The chemical problem at this site is that its nonpolar side chains lie among charged ones, on a surface made mostly of helices and a short loop. A binder has to cover the greasy parts without stranding the charges it takes out of water. The target is a NIPSNAP family protein from an unclassified Amycolatopsis, possibly one domain of it, and the binder is a 125-residue nanobody. All structures and binding outcomes here are computational estimates, and none has been measured.

Target sequence: MITCVVDYVIDPAKITEFERFAHAWMRLVAREGGAHHGYFLPAEGASDEARALFSFESLAAYEQYRALFGVDPEFIAADRIRDESGCVVRYRRTFLRPLLPDDD

Starting nanobody: QVQLVESGGGSVQAGGSLRLSCAASGNTSSIGAMGWFRQGPGKEREGVASIILSLNKTYYTDSVKGRFTISQDNAKNTIYLQMNSLKPEDTAMYFCAGSVLKRDGSLGLYFIVYWGRGTQVTVSS

Here is the predicted structure of the unmutated complex.
């Protein structure tokens, strides 16, 4: 299993658009068999930092998901929310091996 | 480098069918997914259907579900769009696109989309 962490710098004036972008993207990860662990939005401290975490079974599964970004209608629609609003200033992806608690 | 060539466009009456083809050439083994797009008169280009080639997994925009079918022939490096029950609203220039994932040590994973030149579909009432 591999986890992608996306660190966002967002425009705080565009938080509503960022939330729409986030909801669309959570659905798309689920559509492709990934597990989305949520978006985490500014609360206290920095007003422009957000984070998302999601996992796929393997890097190969992640790459199959990524292949859709430029050719799939729903992925393109989700990207347009970001691109037209300017809600994301920049972002960075990091790929990590998850070490999760044993939950009940 | 990837080149994409669409064919199969033409004129039909409403209710008719057409089959579009998109032949890929060049470094075709690097293509992970392909899709069909369309642009009607005075409209923005919109996605119609997509396919993950390795999984043969297909997706459709709502306006074409049940009427259009995307498929592939791996031996010919070709995808198809079977368009049934055509409506005047389907009139558009149809484009093929292919997505290639790249790795750059400094940029990580990114994709490049290659486009065909398009083929015209006209549906008369």
């Amino acid at each position: 299993m591999i986890t992608c962490v996306v660190d966002y710098v967002i425009d705080p004036a565009k938080i509503t658009e960022f939330e729409r972008f986030a909801h669309a993207w959570m659905r798309l990860v689920a559509r492709e068999g990934g597990a989305h662990h949520g978006y985490f939005l500014p609360a206290e401290g920095a007003s422009d930092e957000a984070r998302a975490l999601f996992s796929f079974e393997s890097l190969a599964a992640y790459e199959q998901y990524r292949a859709l970004f430029g050719v799939d209608p729903e992925f393109i629609a989700a990207d347009r929310i970001r691109d037209e609003s300017g809600c994301v200033v920049r972002y960075r992806r990091t790929f990590l091996r998850p070490l999760l608690p044993d939950d009940d | 480098q990837v080149q994409l060539v669409e064919s199969g466009g033409g004129s039909v009456q409403a209710g008719g069918s057409l089959r579009l083809s998109c032949a890929a050439s060049g470094n075709t083994s690097s293509i992970g997914a392909m899709g069909w797009f369309r642009q009607g008169p005075g409209k923005e280009r919109e996605g119609v259907a997509s396919i993950i080639l390795s999984l043969n997994k297909t997706y459709y925009t709502d306006s074409v579900k049940g009427r259009f079918t995307i498929s592939q022939d791996n031996a010919k490096n070709t995808i198809y769009l079977q368009m049934n029950s055509l409506k005047p609203e389907d009139t558009a220039m149809y484009f093929c696109a292919g997505s290639v994932l790249k790795r750059d040590g400094s940029l990580g994973l990114y994709f490049i989309v290659y486009w065909g030149r398009g083929t015209q579909v006209t549906v008369s009432s």

Numbering runs sequentially along each chain, not by an antibody scheme. At the start, CDR2 faces target R31, E32, Q64, L68 and D72, CDR3 runs along target Y62 to V71, and the framework reaches target P73, I76 and R80. Every mutation is in the binder, and each variant is compared with the baseline, the best design up to that point.

## I112P

I112, in CDR3, has no persistent contact with the target. With proline here, predicted affinity increases, and the variant becomes the baseline.

The proline makes no lasting contact either, but its surroundings shift. Binder L109 and F111 now meet target E63, and the backbone of binder R45 hydrogen bonds to target R80, while binder L101 and S99 give up some packing. Proline restricts the backbone, so it may favor a useful CDR3 shape.

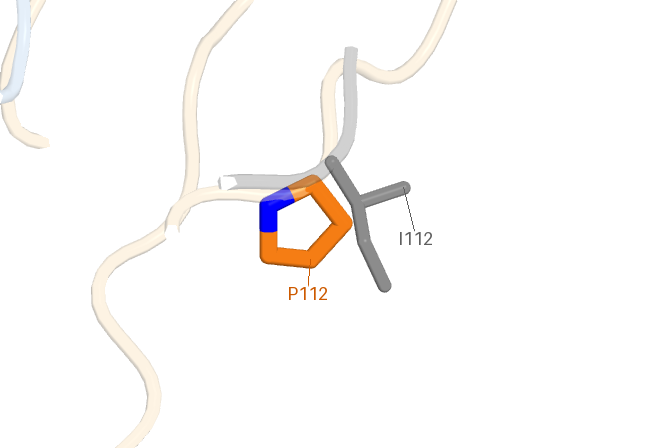
I112P, with the old side chain in gray and the new in orange; target residues, blue in these close-ups, are too distant to appear here. In every panel, a dashed line is a polar contact in that particular model; a bond that most other predictions lack is treated as absent in the text.

## A33M

A33, in CDR1, sits against target A67 and L68. Methionine is predicted to be very harmful, and alanine stays.

The variant has no reliable docked arrangement. Alanine's methyl group already reaches the helix, so a longer side chain probably has nowhere to go.

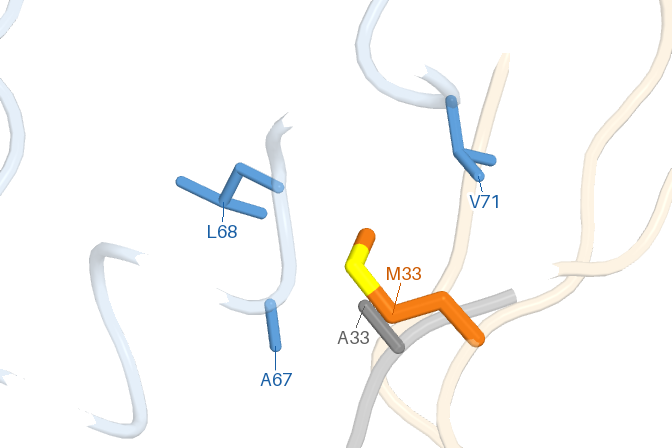
A33M beside target A67, L68 and V71.

## G32L, G108S and P112I

G32, in CDR1, only grazes target A67, while G108 and P112 in CDR3 hold no contact. Together the mutations rank far worse and are dropped.

Binder L32 packs against target A67, and S108 and I112 find no partner. Elsewhere some packing is gained, but binder K57 loses its hydrogen bond to the backbone of target R31. Removing the helpful proline is a plausible cost, though this variant cannot separate the three changes.

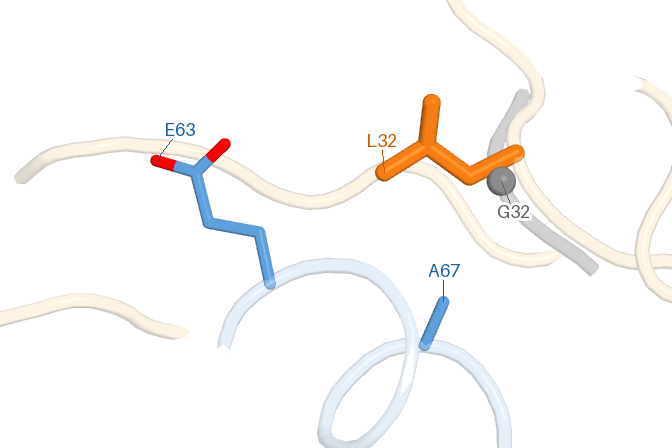
G32L with target E63 and A67.

## S50V, L101R and F111W

S50, in CDR2, hydrogen bonds to target D72. In CDR3, L101 brushes target E63, and F111 lies across target E63, R66 and A67. The combination is predicted to weaken binding severely, so the baseline stands.

No trustworthy complex emerges. Valine cannot make serine's hydrogen bond, arginine adds charge and tryptophan adds bulk; any of these could be responsible.

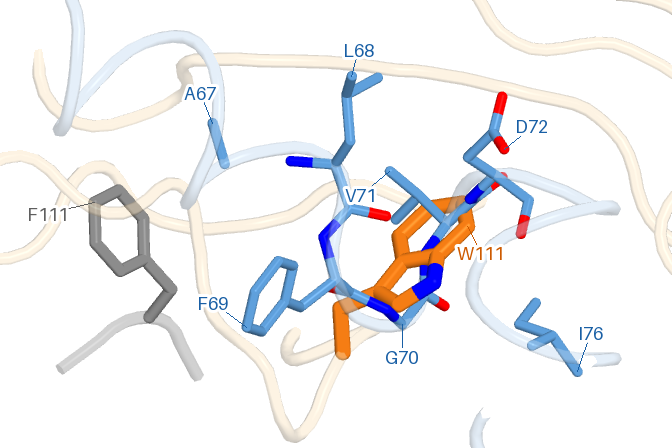
F111W, laid onto the earlier pose, near target A67, L68, F69, G70 and V71.

## G32L

This time G32, with its glancing contact to target A67, changes alone. The variant outperforms the baseline in silico and replaces it.

Leucine lies against target E63 and A67, and binder S99 regains its contact with target V71. The added cover on the helix apparently outweighs the loss of binder A33's contact with target L68 and binder K57's salt bridge with target E32. The earlier triple mutant's poor showing therefore points to G108S, P112I or the combination.

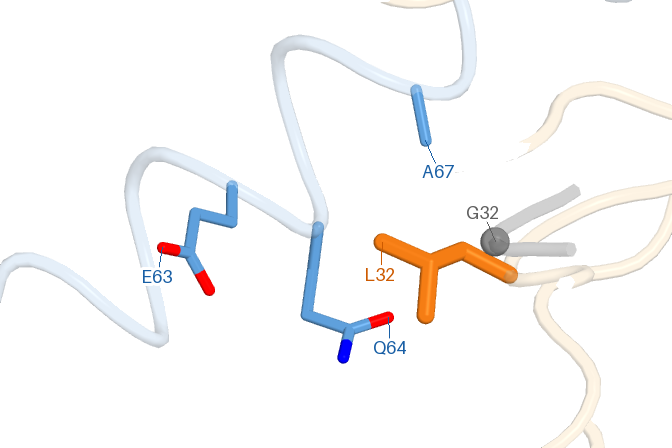
G32L with target E63, Q64 and A67.

## L109Y

L109, in CDR3, rests on target Y62. Predicted affinity decreases sharply with tyrosine, which is not kept.

The model cannot place this variant with confidence. One might expect two aromatic rings to pair well, but the larger, stiffer side chain may not fit between the loop and the helix.

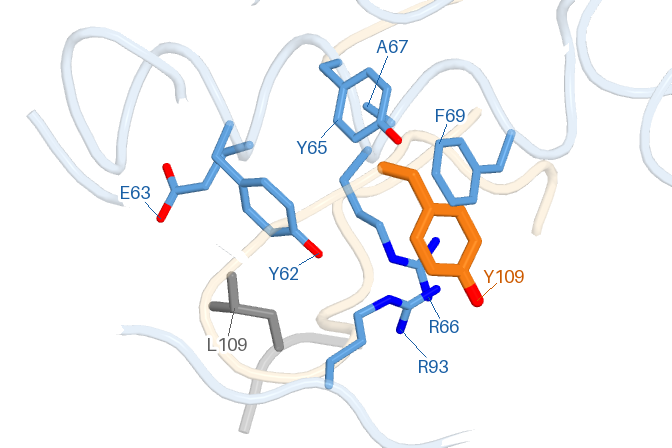
L109Y, laid onto the earlier pose, near target Y62, E63, Y65 and R66.

## Y59F

Y59, in CDR2, lies against target R31 and L68 and hydrogen bonds to target E32. Removing its hydroxyl is predicted to be very harmful, and tyrosine is retained.

Phenylalanine keeps the R31 contact but loses both the hydrogen bond and L68. Binder K57 forms a salt bridge with target E32, which evidently does not compensate. The hydroxyl probably both satisfies the carboxylate and holds the ring in position.

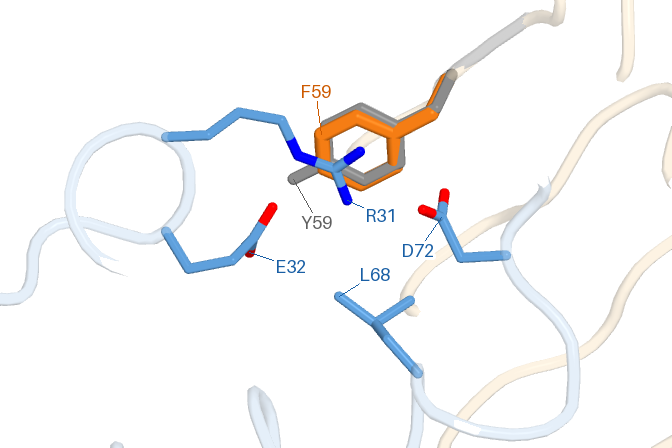
Y59F among target R31, E32, L68 and D72.

## S50D

S50, the hydrogen-bond partner of target D72, now changes alone. Aspartate ranks far worse and is discarded.

There is no dependable pose to inspect, but the chemistry suggests a reason: a small donor has been replaced by a carboxylate facing another carboxylate.

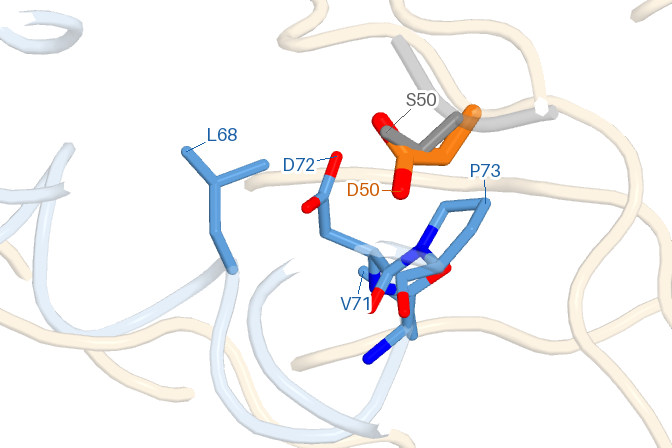
S50D, laid onto the earlier pose, near target L68, V71, D72 and P73.

## G98L

G98, at the base of CDR3, just reaches target V71. The leucine variant underperforms badly in silico, so glycine remains.

Leucine makes no better contact with V71, and neighboring binder S99 loses its own. That hardly explains so large a drop. The loop may need glycine's small size or backbone freedom here.

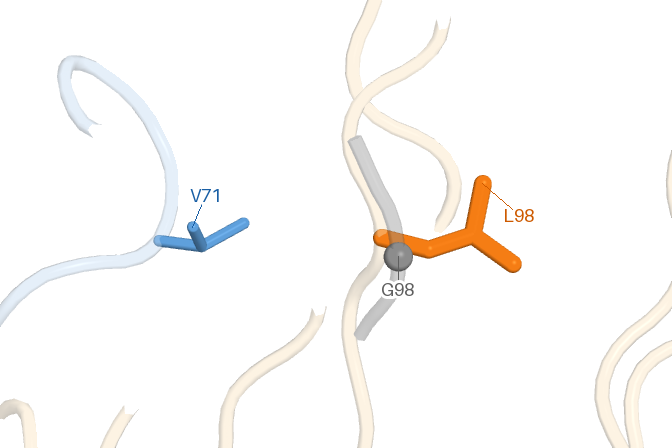
G98L beside target V71.

## S54Y, K57Y and S99L

In CDR2, S54 skims target Q64 and K57 hydrogen bonds to the backbone of target R31. S99, in CDR3, hydrogen bonds to the backbone of target A67 and touches A67 and V71. This set is predicted to weaken binding greatly and is left behind.

The complex is no longer confidently modelled. Side chains that bond to the target's backbone have been replaced and bulk added at each site, but the blame cannot be divided.

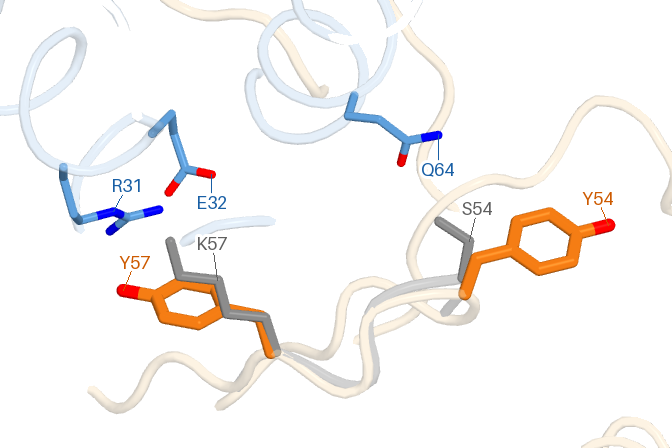
K57Y and S54Y, laid onto the earlier pose, with target R31, E32 and Q64.

## F111D

F111 covers target E63, R66 and A67. With aspartate in its place, predicted affinity falls steeply, and the baseline is unchanged.

No convincing binding mode is found. Aspartate could in principle pair with target R66, but it also brings negative charge near E63 and removes a broad nonpolar face, which is probably what this stretch of helix needs.

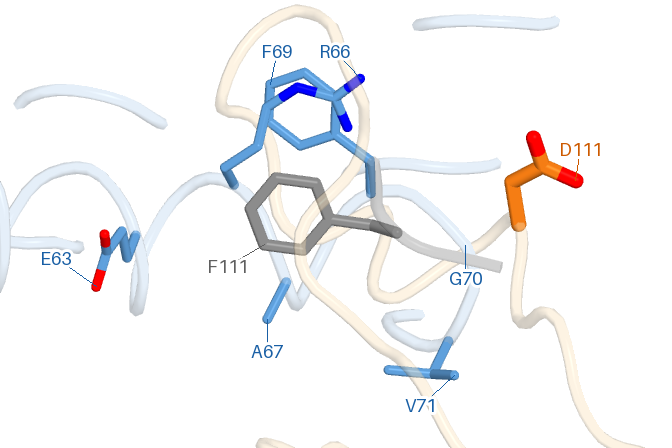
F111D, laid onto the earlier pose, near target E63, R66 and A67.

## S50R

Arginine replaces the serine that bonds to target D72, offering the opposite charge to that aspartate. The mutation is predicted to be very harmful, and S50 stays.

Again the docking is uncertain. Since both charges fare badly, the position probably needs something small and neutral, with too little room for arginine to form a salt bridge.

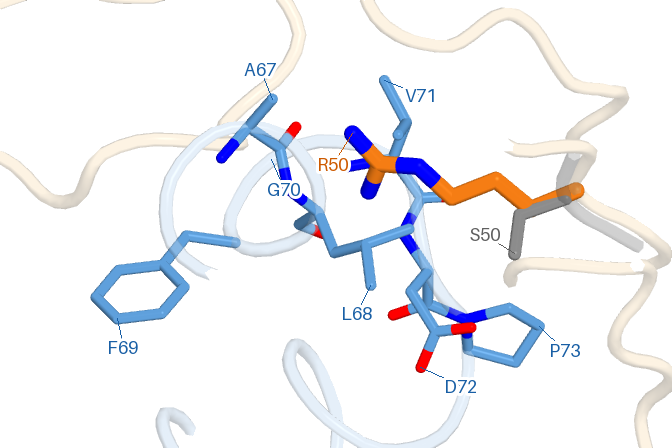
S50R, laid onto the earlier pose, near target L68, V71, D72 and P73.

## L32G, L107G and L109G

Three leucines become glycine. L32 contacts target E63 and A67, L107 in CDR3 has no regular partner, and L109 touches target Y62. The variant ranks worse and is not adopted.

G32 only grazes A67, neither CDR3 glycine holds a contact, and binder S99 loses its packing against target A67 and V71, although binder A33 recovers target L68. Undoing G32L could account for the decline, but the other mutations may contribute.

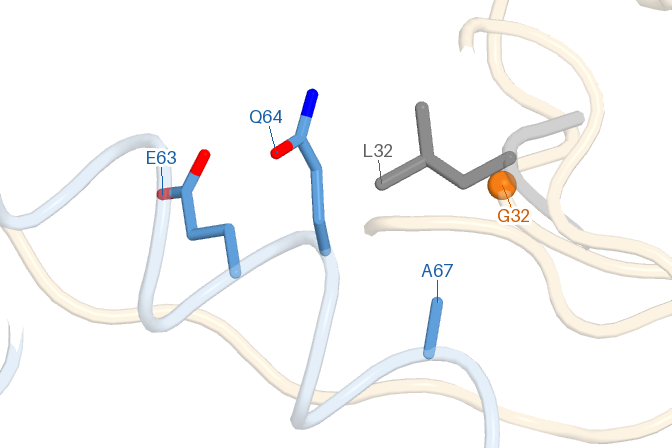
L32G with target E63, Q64 and A67.

## S54A, L55K and L109G

S54 lightly touches target Q64, its neighbor L55 has no lasting contact in this baseline, and L109 rests on target Y62. These mutations together are predicted to strengthen binding, and all three enter the baseline.

K55 lies along target Q64 and hydrogen bonds to it, while A54 remains marginal. G109 gives up Y62, but binder L107 now reaches target L59 and F95. Lysine suits an exposed amide, and glycine may let CDR3 settle differently, though neither effect is isolated. Leucine at 109 is evidently dispensable in this setting, which fits the idea that tyrosine's problem was bulk.

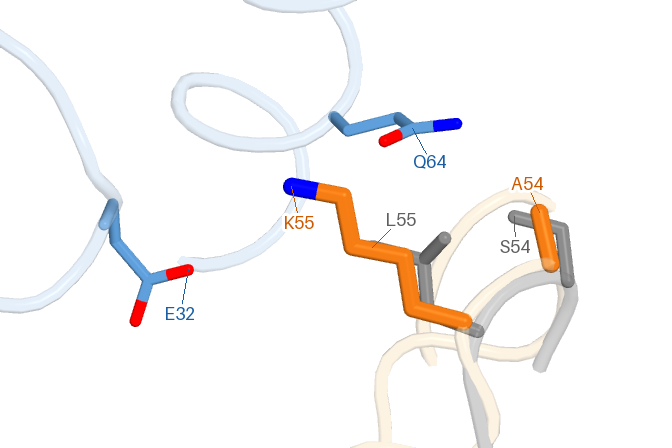
L55K and S54A with target E32 and Q64.

## A54I, L107M and F111N

A54 is at the fringe of target Q64, L107 contacts target L59 and F95, and F111 spans target E63, R66 and A67. In silico the variant underperforms by a wide margin, and the baseline holds.

I54 packs against Q64, M107 trades L59 for Y62, and N111 keeps only slight contact with R66 and A67. Binder G109 and Y110 gain hydrogen bonds to the target, while binder L32, T61 and S99 lose packing. Given the F111D result, losing the ring is the leading suspect, though unproven here.

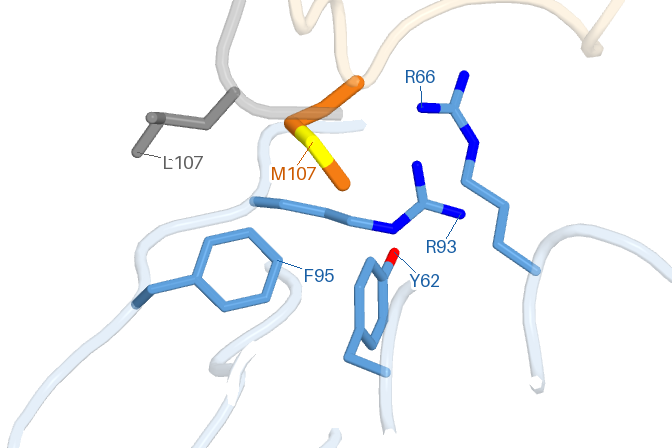
L107M, with the old binder laid onto the new pose, near target Y62, R66, R93 and F95.

## R103N

R103, in CDR3, forms a salt bridge with target E63. Asparagine is predicted to weaken binding markedly, so arginine is kept.

N103 makes no sustained contact. Binder L107 picks up target Y62 and E63 and the backbone of binder G109 bonds to target R66, while binder V113 loses target V71. The lost charge pair is the likely cost, especially as binder L32 and F111 flank E63 with nonpolar surface.

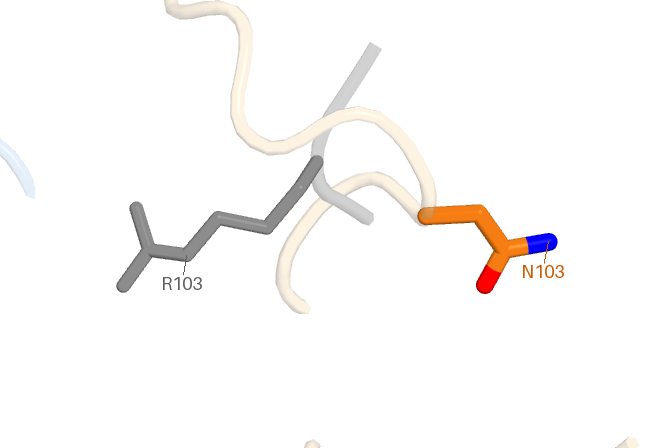
R103N, with the old binder laid onto the new pose and no target residue close enough to draw.

## L32E, A33F and S50H

L32 contacts target E63 and A67, A33 sits on A67, and S50 touches target V71 and bonds to D72. The variant ranks far worse and is set aside.

It yields no credible complex. Glutamate puts negative charge beside target E63, and rings replace small side chains at positions that have already resisted enlargement. Each is a plausible cause.

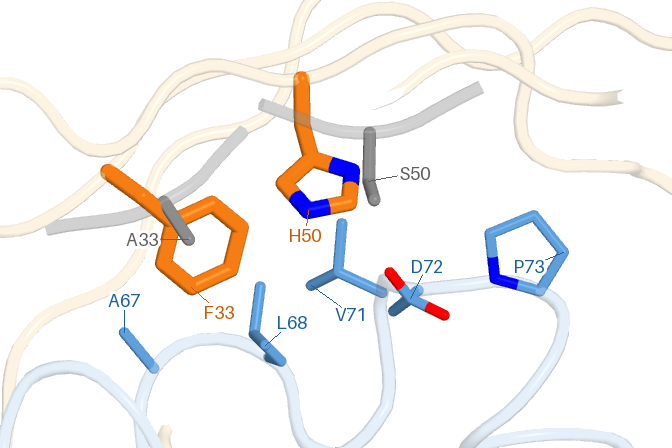
S50H and A33F near target A67, L68, V71, D72 and P73.

## The resulting design

The best design is the one from the S54A, L55K and L109G variant, which also carries I112P and G32L. It ranks far better than the start, and its interface is predicted with confidence.

Final nanobody: QVQLVESGGGSVQAGGSLRLSCAASGNTSSILAMGWFRQGPGKEREGVASIILAKNKTYYTDSVKGRFTISQDNAKNTIYLQMNSLKPEDTAMYFCAGSVLKRDGSLGGYFPVYWGRGTQVTVSS

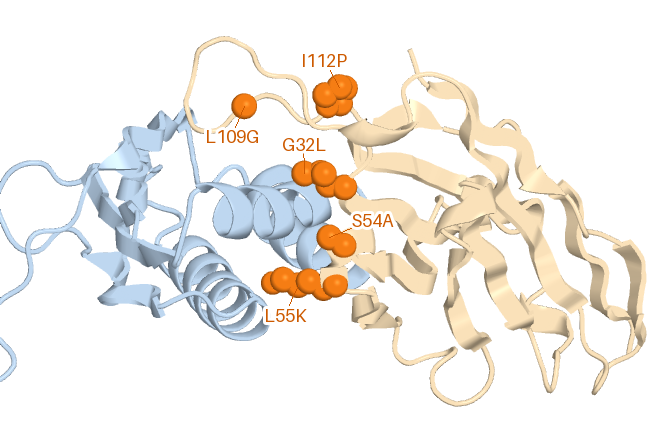
The final complex, with the target in pale blue, the binder in pale orange and side chains that differ from the start as orange spheres.

## What this target wants

The predictions favor nonpolar cover over the target helix around E63, R66 and A67, from leucine at binder position 32 and phenylalanine at 111, with alanine close in at 33. They also favor specific partners for the target's acids: binder R103 for E63, the hydroxyl of binder Y59 for E32, and the small, neutral binder S50 for D72.

Other modelled contacts are less directly tested. Binder K55 bonds to target Q64, binder K57 and S99 bond to the target backbone, and binder L107 covers target L59 and F95. In the framework, F37 meets target V71 and I76, and E44 pairs with target R80. Within CDR3, proline at 112 and glycine at 98 are preferred, probably for loop shape, and glycine at 109 is compatible with the best design.

The predictions argue against extra bulk at binder positions 33, 50, 98 and 109, against either charge at 50, against a small polar residue at 111, and against taking away the partners of the target's carboxylates.